The target is a cytochrome c domain-containing protein from Bdellovibrio: MKQHRAILSTLGLLLILCAPTTHAEMPPSTPARIEAGKALYQKNCLACHGEKGDGAGPAGKMMKPKPRDFKHATFVNGDKPENVLKTIGDGIPGTAMAPFKTLSEDERASLAYYVLFLKNGK

The starting binder is a nanobody, numbered sequentially along its chain: EVQLVESGGGLVQAGGSLRLSCVASGILLDGHPLAWYRQPPGNERDWVATIVGSGTNYADSVKGRFTVSRDNAKNTLYLQMNSLEPEDTATYYCWDITEVIWGQGTLVTVSS

Predicted starting complex, target first:
């Protein structure tokens, strides 16, 4: 038996293309998701961004640069839910807004919707 | 009572290294956004670094030279400062963002 050549020639190489997992779609915005986002916001964001998202939280008053005022400032990375989710996860380089990687993607999605709720005044 | 106590400051030559510690009592730091700030002589406090869980950000002036970390078992926040420059001279403060409390500060002097 020609052990090495016969096996290599007749056996197909299975190329397993391992595509990276992507976060293709946001979960739906629901009242429950916004309420979950509010609770997470109070724990993680309010001290800096303030109860109303105006950047004037008790910690935020002393920060440089000041935390974003969601209603009046431009969202540098975009103001769609997926953009805000990504910003929460990645942080904003060179600023005190660090990546919130210990929050799950689902939690960050809930936060993103609540941030937009504060931005839009509803 | 809740306290943050910074230590590890001192006089160091330019190019040298220091490691600052911030030990908390009365609260657990685990799960809290934490930051280091510094106040150069005659100036306002400037942000240095933030850590949230494993996520970190740095001011451009210290990026690549300073590393923030935490040890939850010791309830301690650290700042490793390498390649120190005279412009790094300041009183360094740790800050628990959730509790909105500061430490007392530790002075770092970098001589040229």
């Amino acid at each position: 038996m020609k052990q090495h050549r016969a096996i290599l020639s007749t056996l197909g190489l299975l190329l397993i293309l391992c595509a990276p997992t992507t976060h293709a779609e946001m979960p739906p915005s629901t009242p429950a998701r916004i309420e979950a986002g509010k609770a997470l916001y109070q724990k993680n964001c309010l001290a800096c961004h303030g109860e109303k998202g105006d950047g004037a939280g008790p910690a935020g008053k002393m920060m440089k640069p000041k935390p974003r005022d969601f209603k009046h400032a431009t969202f540098v990375n975009g103001d769609k839910p997926e953009n805000v989710l990504k910003t929460i996860g990645d942080g904003i380089p060179g600023t005190a807004m660090a990546p919130f990687k210990t929050l799950s993607e689902d939690e960050r999605a809930s936060l993103a919707y609540y941030v937009l709720f504060l931005k839009n005044g509803k | 009572e809740v306290q943050l106590v910074e230590s590890g400051g001192g006089l160091v030559q330019a190019g040298g290294s220091l490691r600052l510690s911030c030990v908390a009592s009365g609260i657990l730091l685990d799960g809290h956004p934490l930051a280091w700030y510094r106040q150069p002589p005659g100036n306002e406090r400037d942000w240095v670094a933030t850590i949230v869980g494993s996520g970190t950000n740095y001011a451009d002036s210290v990026k690549g030279r300073f590393t923030v970390s935490r040890d939850n078992a010791k309830n301690t926040l650290y700042l490793q400062m390498n390649s120190l420059e005279p412009e790094d001279t300041a009183t360094y403060y740790c800050w628990d963002i959730t509790e909105v409390i500061w430490g007392q500060g530790t002075l770092v002097t970098v001589s040229s």

Every structure and outcome here comes from computer prediction rather than laboratory measurement.

Q: What does Ser54→Asp, in the nanobody's CDR2 loop, do to the starting design?

A: It is predicted to be harmless, but brings no gain. Ser54 only grazes the target's Lys101 and Thr102, and the aspartate grazes just Thr102. The new negative charge forms no salt bridge with the nearby lysine. The starting design remains the incumbent, the best so far and the base for the next round.

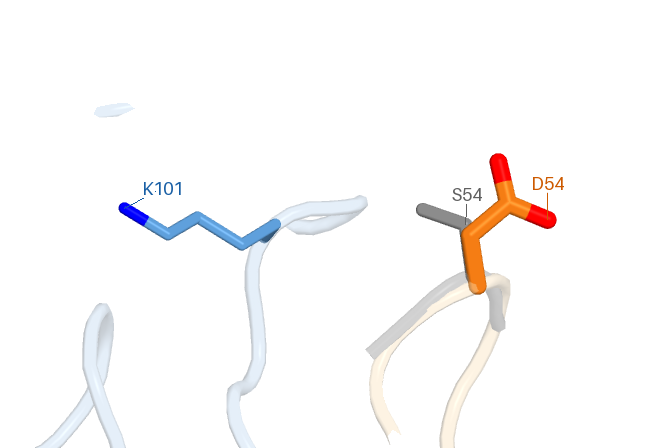
Ser54→Asp near the target's Lys101, with the old side chain in gray, the new one in orange and the target in blue. Only one of the repeated predictions is pictured each time, with dashes for its possible hydrogen bonds; the discussion ignores those that don't recur across predictions.

Q: How does Val100→Pro fare in CDR3?

A: This substitution is computed to be unfavorable. The binder's Val100 rests against the target's Pro58 and Ala59, and with proline the model cannot place the nanobody reliably. Proline is also nonpolar, but it restricts the backbone and lacks an amide hydrogen, so it may distort the loop. Valine stays.

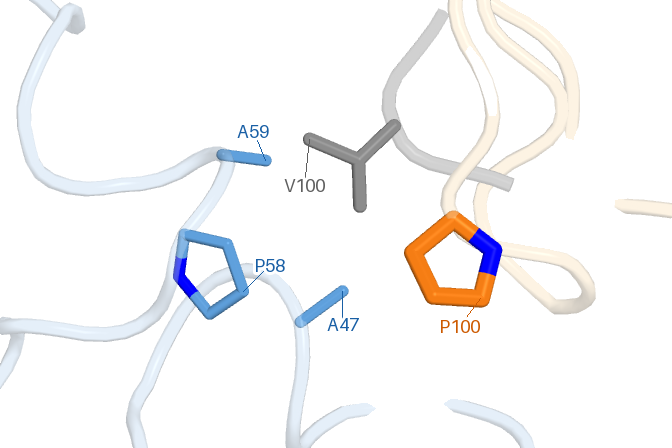
Val100→Pro beside the target's Ala47, Pro58 and Ala59.

Q: What happens when Leu28→Ile in CDR1 is paired with Val52→Arg in CDR2?

A: The design is more likely to bind, by the model, and becomes the incumbent. Position 28 has no consistent contact with the target before or after. Arg52 lies against the target's Phe100, as valine did, and its longer side chain adds a hydrogen bond to the backbone of the target's Asn44. That bond is a tempting explanation, but the substitutions arrive together and neither can be credited alone.

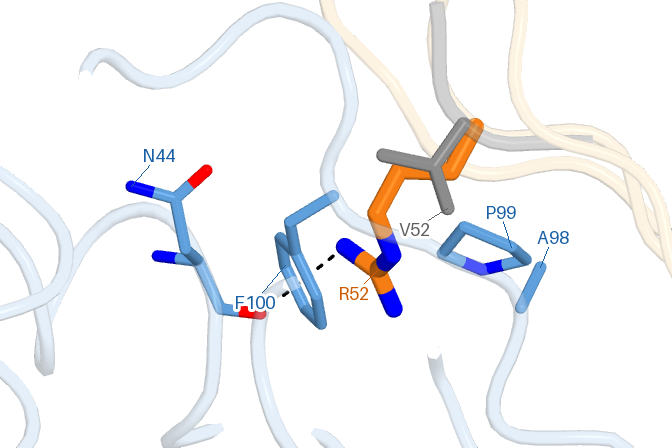
Val52→Arg with the target's Asn44, Ala98, Pro99 and Phe100.

Q: What about Gly53→Asn in CDR2 together with Thr98→Trp in CDR3?

A: The pair is predicted to be very harmful and is dropped. In the incumbent, Gly53 just brushes the target's Thr102, while Thr98 has no regular partner. The variant has no dependable placement on the target. Lost glycine flexibility or added tryptophan bulk could be responsible, and this round cannot separate them.

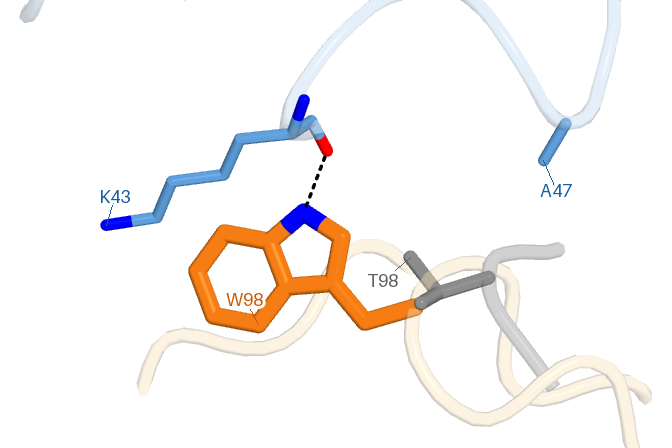
Thr98→Trp near the target's Lys43 and Ala47.

Q: Arg52→Lys exchanges one positive side chain for another. What is the effect?

A: By the model, the lysine version is less likely to bind. It still meets the target's Phe100 and hydrogen-bonds to Asn44, although no longer to that residue's backbone. Elsewhere, the binder's framework residue Trp102 loses contact with the target's Met62. Charge alone evidently does not reproduce arginine's fit, and Arg52 is retained.

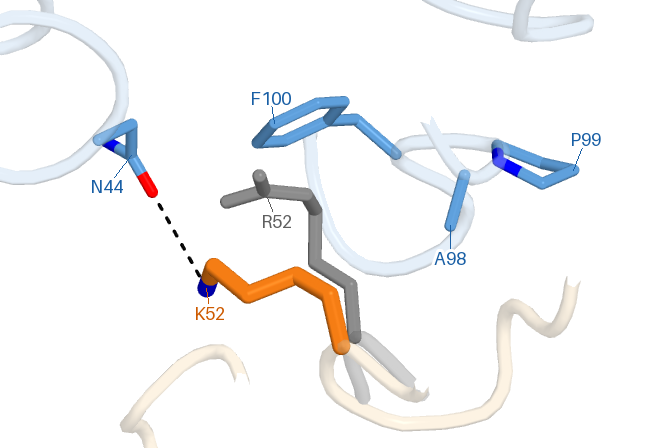
Arg52→Lys among the target's Asn44, Ala98, Pro99 and Phe100.

Q: How does CDR2 respond to Asn57→Phe?

A: The change is computed to be strongly unfavorable. The binder's Asn57 hydrogen-bonds to the target's backbone at Ile92, Thr95 and Met97, and sits against Ala98. Its small amide can both donate and accept hydrogen bonds, which suits an exposed stretch of loop backbone. A phenyl ring offers no equivalent, probably explaining why no convincing complex emerges. The incumbent stands.

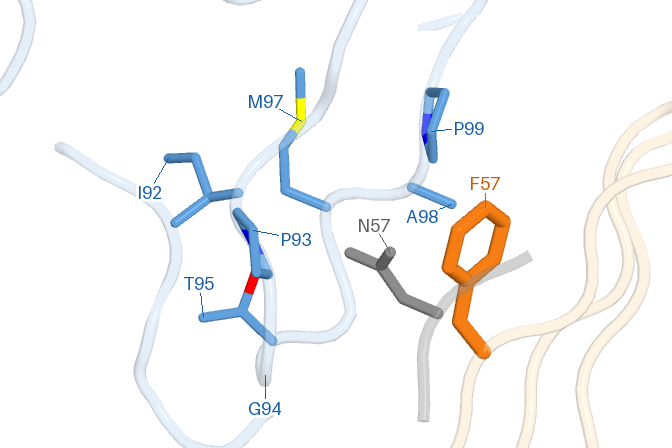
Asn57→Phe at the target loop containing Ile92, Thr95, Met97 and Ala98.

Q: What comes of combining Ser54→Gln and Thr56→Glu, both in CDR2?

A: Together they are predicted to be neutral, and neither is carried forward. Position 54 skims the target's Lys101 and Thr102 before and after, and position 56 does the same with Ala98 and Pro99. Both seem to lie at the rim of the interface, where longer polar side chains can remain in water.

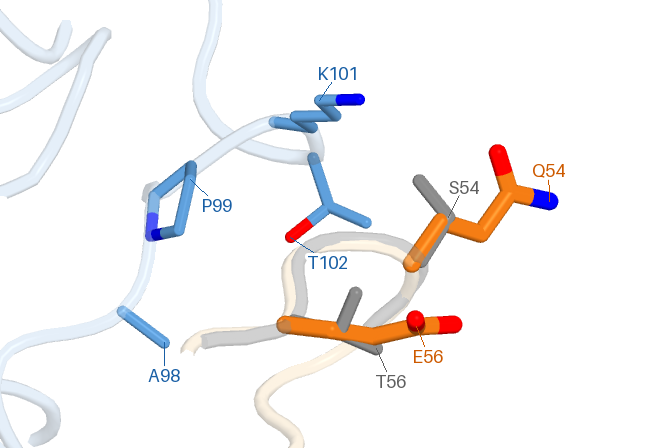
Ser54→Gln and Thr56→Glu alongside the target's Ala98, Pro99, Lys101 and Thr102.

Q: Between those positions sits Gly55. What does Gly55→Arg do?

A: It makes the nanobody far less likely to bind, by the model. Glycine has only glancing contact with the target's Ala98 and Pro99, yet with arginine the binding arrangement becomes uncertain. There may be no room for a side chain, or the CDR2 turn may need a backbone shape that glycine adopts most easily. Gly55 is kept.

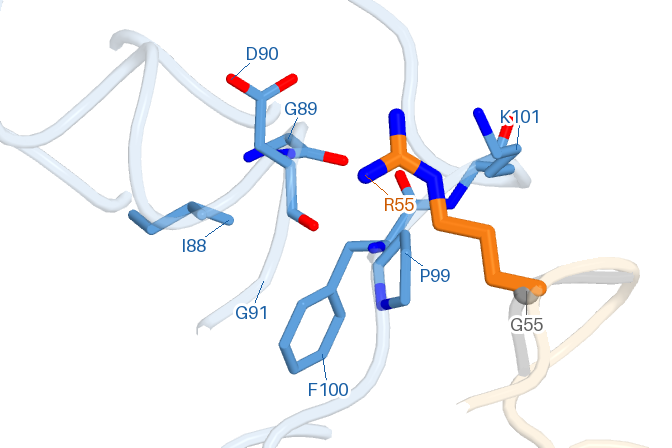
Gly55→Arg, overlaid on the earlier design's pose, near the target's Asp90, Pro99, Phe100 and Lys101.

Q: And the opposite charge, Gly55→Asp?

A: Aspartate is predicted to be very harmful too, and is discarded. Where glycine lightly touched the target's Ala98 and Pro99, there is again no trustworthy complex to inspect. Since both charges fare badly, size or backbone geometry is a likelier cause than electrostatics.

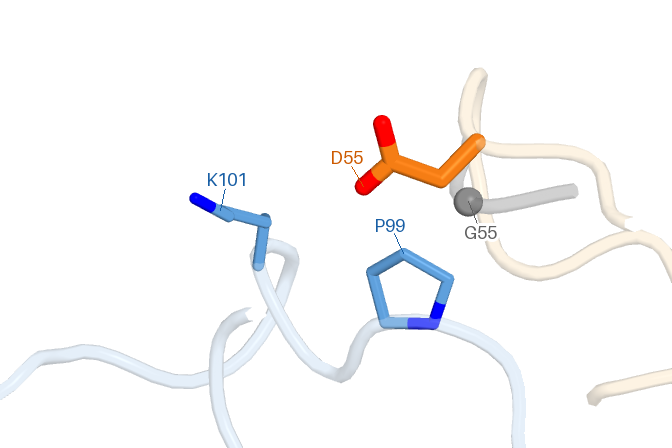
Gly55→Asp near the target's Pro99 and Lys101.

Q: What is the result of Asn57→Trp in the same loop?

A: Tryptophan is computed to be highly unfavorable, so asparagine stays. The model no longer settles on a position for the nanobody. Although the indole ring can donate a hydrogen bond, it is probably too large and rigid to copy asparagine's bonds to the target backbone at Ile92, Thr95 and Met97.

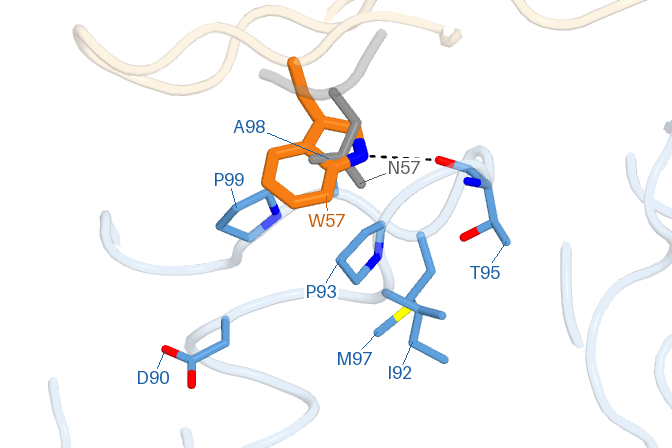
Asn57→Trp with target residues including Ile92, Thr95, Met97 and Ala98.

Q: Next door, how does Thr56→Asp compare with the incumbent?

A: It is predicted to be harmful and is not adopted. Threonine and aspartate both make only marginal contact with the target's Ala98 and Pro99, so the contacts do not explain the loss. Glutamate was tolerated here alongside Gln54, which argues against blaming negative charge alone.

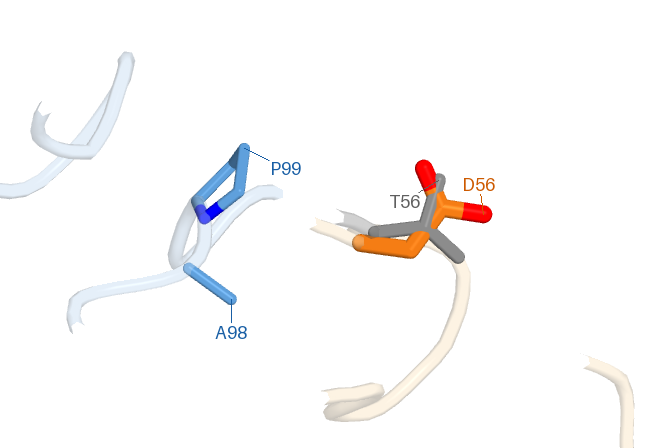
Thr56→Asp beside the target's Ala98 and Pro99.

Q: Over in CDR3, what follows from Trp95→Ile?

A: The variant is less likely to bind, by the model. The binder's Trp95 spreads across the target's Ala59, Met62 and Met63, whereas isoleucine makes no lasting contact. Flexible methionine side chains fit well around a broad aromatic face, and isoleucine, though hydrophobic, appears too short to reach them. Tryptophan remains.

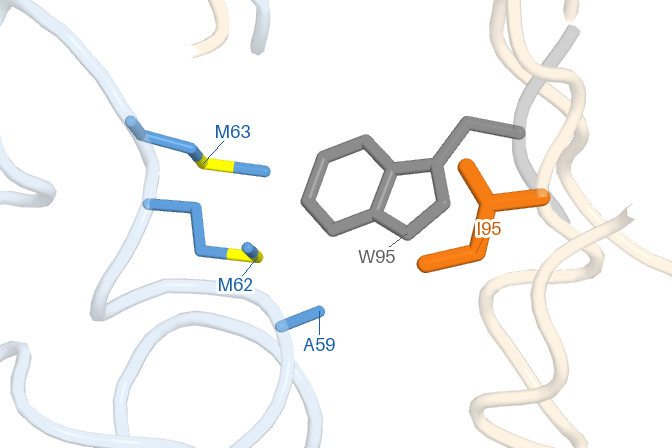
Trp95→Ile facing the target's Ala59, Met62 and Met63.

Q: What does the model make of Pro33→Ile in CDR1?

A: This substitution is predicted to be helpful and joins the incumbent. Proline had no stable contact with the target, and isoleucine just reaches its Asn44. Meanwhile, the binder's Trp102 comes away from the target's Met62. These contacts hardly account for the gain, though freeing the backbone from proline's ring may contribute.

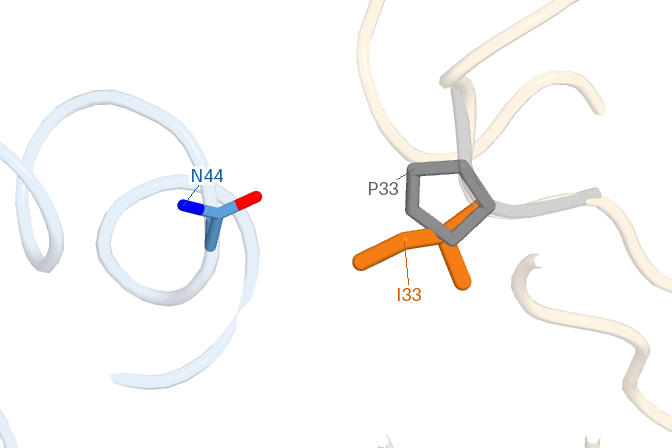
Pro33→Ile near the target's Asn44.

Q: Asn57→Asp turns a CDR2 amide into an acid of similar shape. How does it fare?

A: It is computed to be strongly unfavorable and is set aside. Asparagine's bonds to the target's Ile92, Thr95 and Met97 give way to a complex too uncertain to interpret. A charged aspartate side chain cannot donate hydrogen bonds and would repel backbone carbonyl oxygens, which suggests that matching asparagine's shape is not enough.

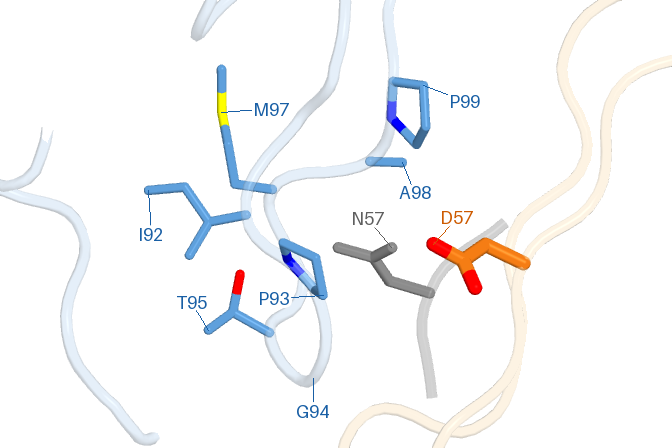
Asn57→Asp by the target's Ile92, Gly94, Thr95, Met97 and Ala98.

Q: What happens with Trp95→Val in CDR3?

A: By the model, this design is much less likely to bind. Valine fails to keep tryptophan's hold on the target's Ala59, Met62 and Met63. The binder's Trp102 regains contact with Met62, while its Val100 loses the contact it has by now formed there. As with isoleucine, a smaller side chain seems unable to cover the patch, so Trp95 stays.

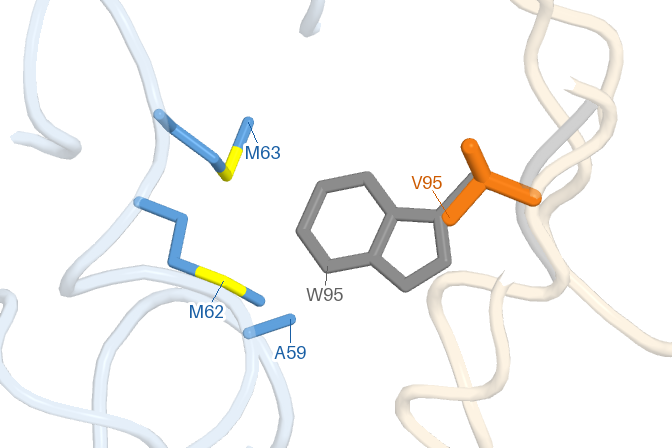
Trp95→Val opposite the target's Ala59, Met62 and Met63.

Q: How does a branched, nonpolar residue do in CDR2, with Asn57→Ile?

A: Isoleucine is predicted to be harmful. It nestles against the target's Ile92, Ala96, Met97 and Ala98, but asparagine's hydrogen bonds to the backbone are gone. The binder's Trp47 also stops packing against the target's Gly94, as does its Thr50 against Ala96. Nonpolar contact apparently repays only part of the loss, and the incumbent is unchanged.

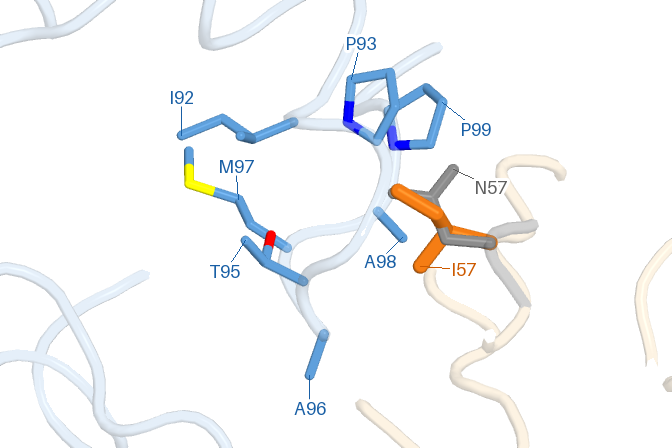
Asn57→Ile among the target's Ile92, Thr95, Ala96, Met97 and Ala98.

Q: What is the effect of Val100→Leu in CDR3?

A: Leucine is computed to be favorable and is carried forward. It keeps valine's contacts with the target's Pro58 and Ala59 but gives up Met62. The additions come elsewhere: the binder's Ile33 now presses against the target's Asn44 and Phe100, and its framework Tyr37 hydrogen-bonds to the backbone of Met62. The longer side chain may subtly reseat the whole nanobody.

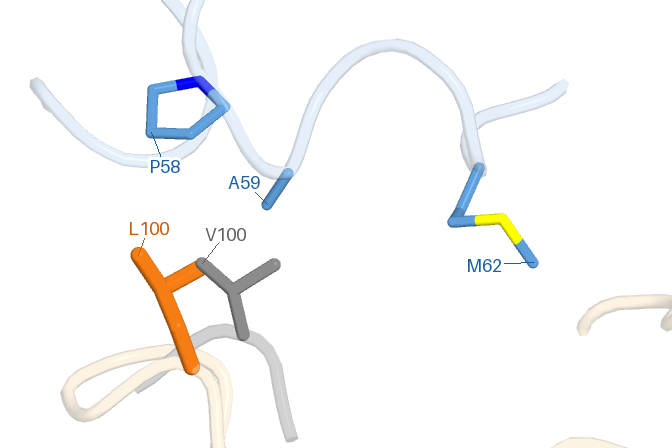
Val100→Leu with the target's Pro58, Ala59 and Met62.

Q: What does Gly53→Asp do in CDR2?

A: It is predicted to be very harmful, and glycine is retained. Aspartate packs against and hydrogen-bonds to the target's Thr102, which glycine only brushed. However, the binder's Ile33 loses its packing with Asn44 and Phe100 on the target, and its Tyr37 loses the bond to Met62. The local gain seems to come at the expense of the wider fit.

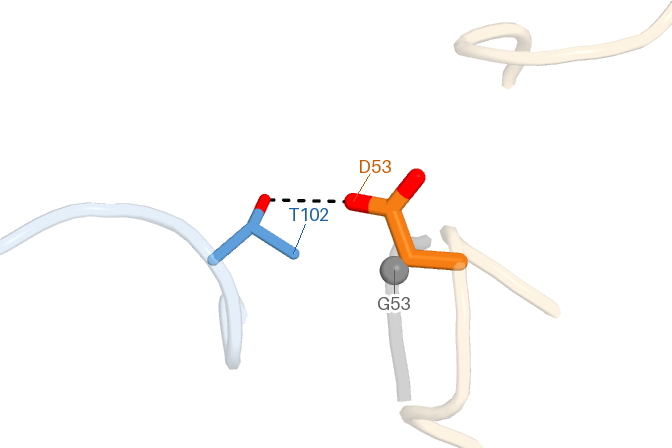
Gly53→Asp next to the target's Thr102.

Q: Arg52→Val restores the starting residue at this CDR2 position. How does it compare now?

A: The design is more likely to bind, by the model, and takes over as incumbent. By this stage Arg52 hydrogen-bonds to the target's Asn44 and Thr102 and lies against Phe100 and Leu103. Valine simply tucks against the target's Ala98 and Phe100. With the binder's Ile33 now occupying the surface by Asn44, a compact hydrophobic residue may fit better than a long, charged one that is costly to immobilize. It is also possible that arginine was never the source of the earlier paired gain.

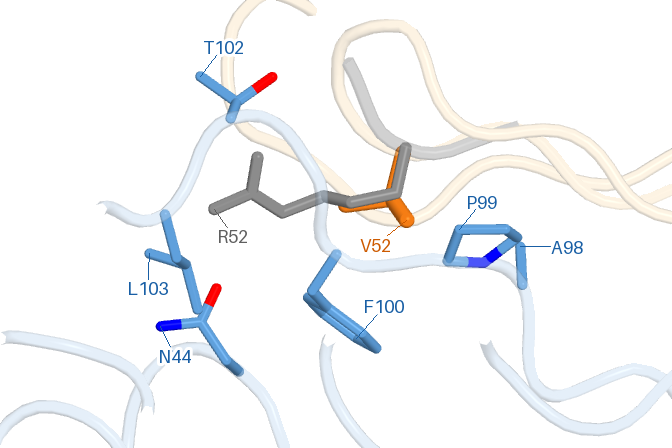
Arg52→Val with the target's Asn44, Ala98, Phe100, Thr102 and Leu103.

This incumbent is the best design overall. It carries Leu28→Ile, Pro33→Ile and Val100→Leu, and by the model it is far more likely to bind than the starting nanobody.

Its sequence is: EVQLVESGGGLVQAGGSLRLSCVASGIILDGHILAWYRQPPGNERDWVATIVGSGTNYADSVKGRFTVSRDNAKNTLYLQMNSLEPEDTATYYCWDITELIWGQGTLVTVSS

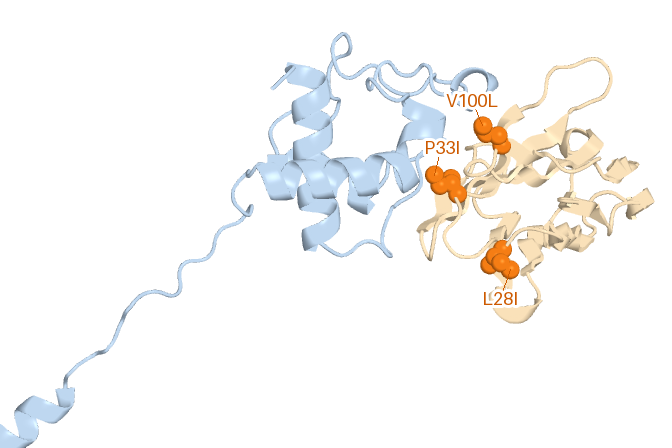
The whole final complex, with the target in pale blue, the binder in pale orange and the side chains that differ from the start as orange spheres.

So what does this target want from a binder? Along its loop from Ile92 to Ala98, the predictions favor neutral polar groups that bond to exposed backbone. The binder's Asn57 is central, outperforming aromatic, acidic and aliphatic replacements. It is supported by the binder's Thr50, which bonds to the backbone of the target's Ala96, and Trp47, which covers Gly94 through Ala96.

On the target's hydrophobic patch of Pro58, Ala59, Met62 and Met63, the predictions favor a broad aromatic at binder position 95 and leucine at 100. The binder's Tyr37, Arg45, Ile97 and Trp102 complete the packing around the methionines. Near the target's Phe100, the best modelled combination is branched and nonpolar, with isoleucine at binder position 33 and valine at 52.

On the binder, the predictions argue against shrinking Trp95, placing proline at 100, or replacing Gly53 or Gly55, even though those glycines scarcely meet the target. Positions 54 and 56 tolerate some polar substitutions without benefit, but aspartate at 56 is disfavored. A new hydrogen bond is worth having in these models only if the rest of the interface stays well seated.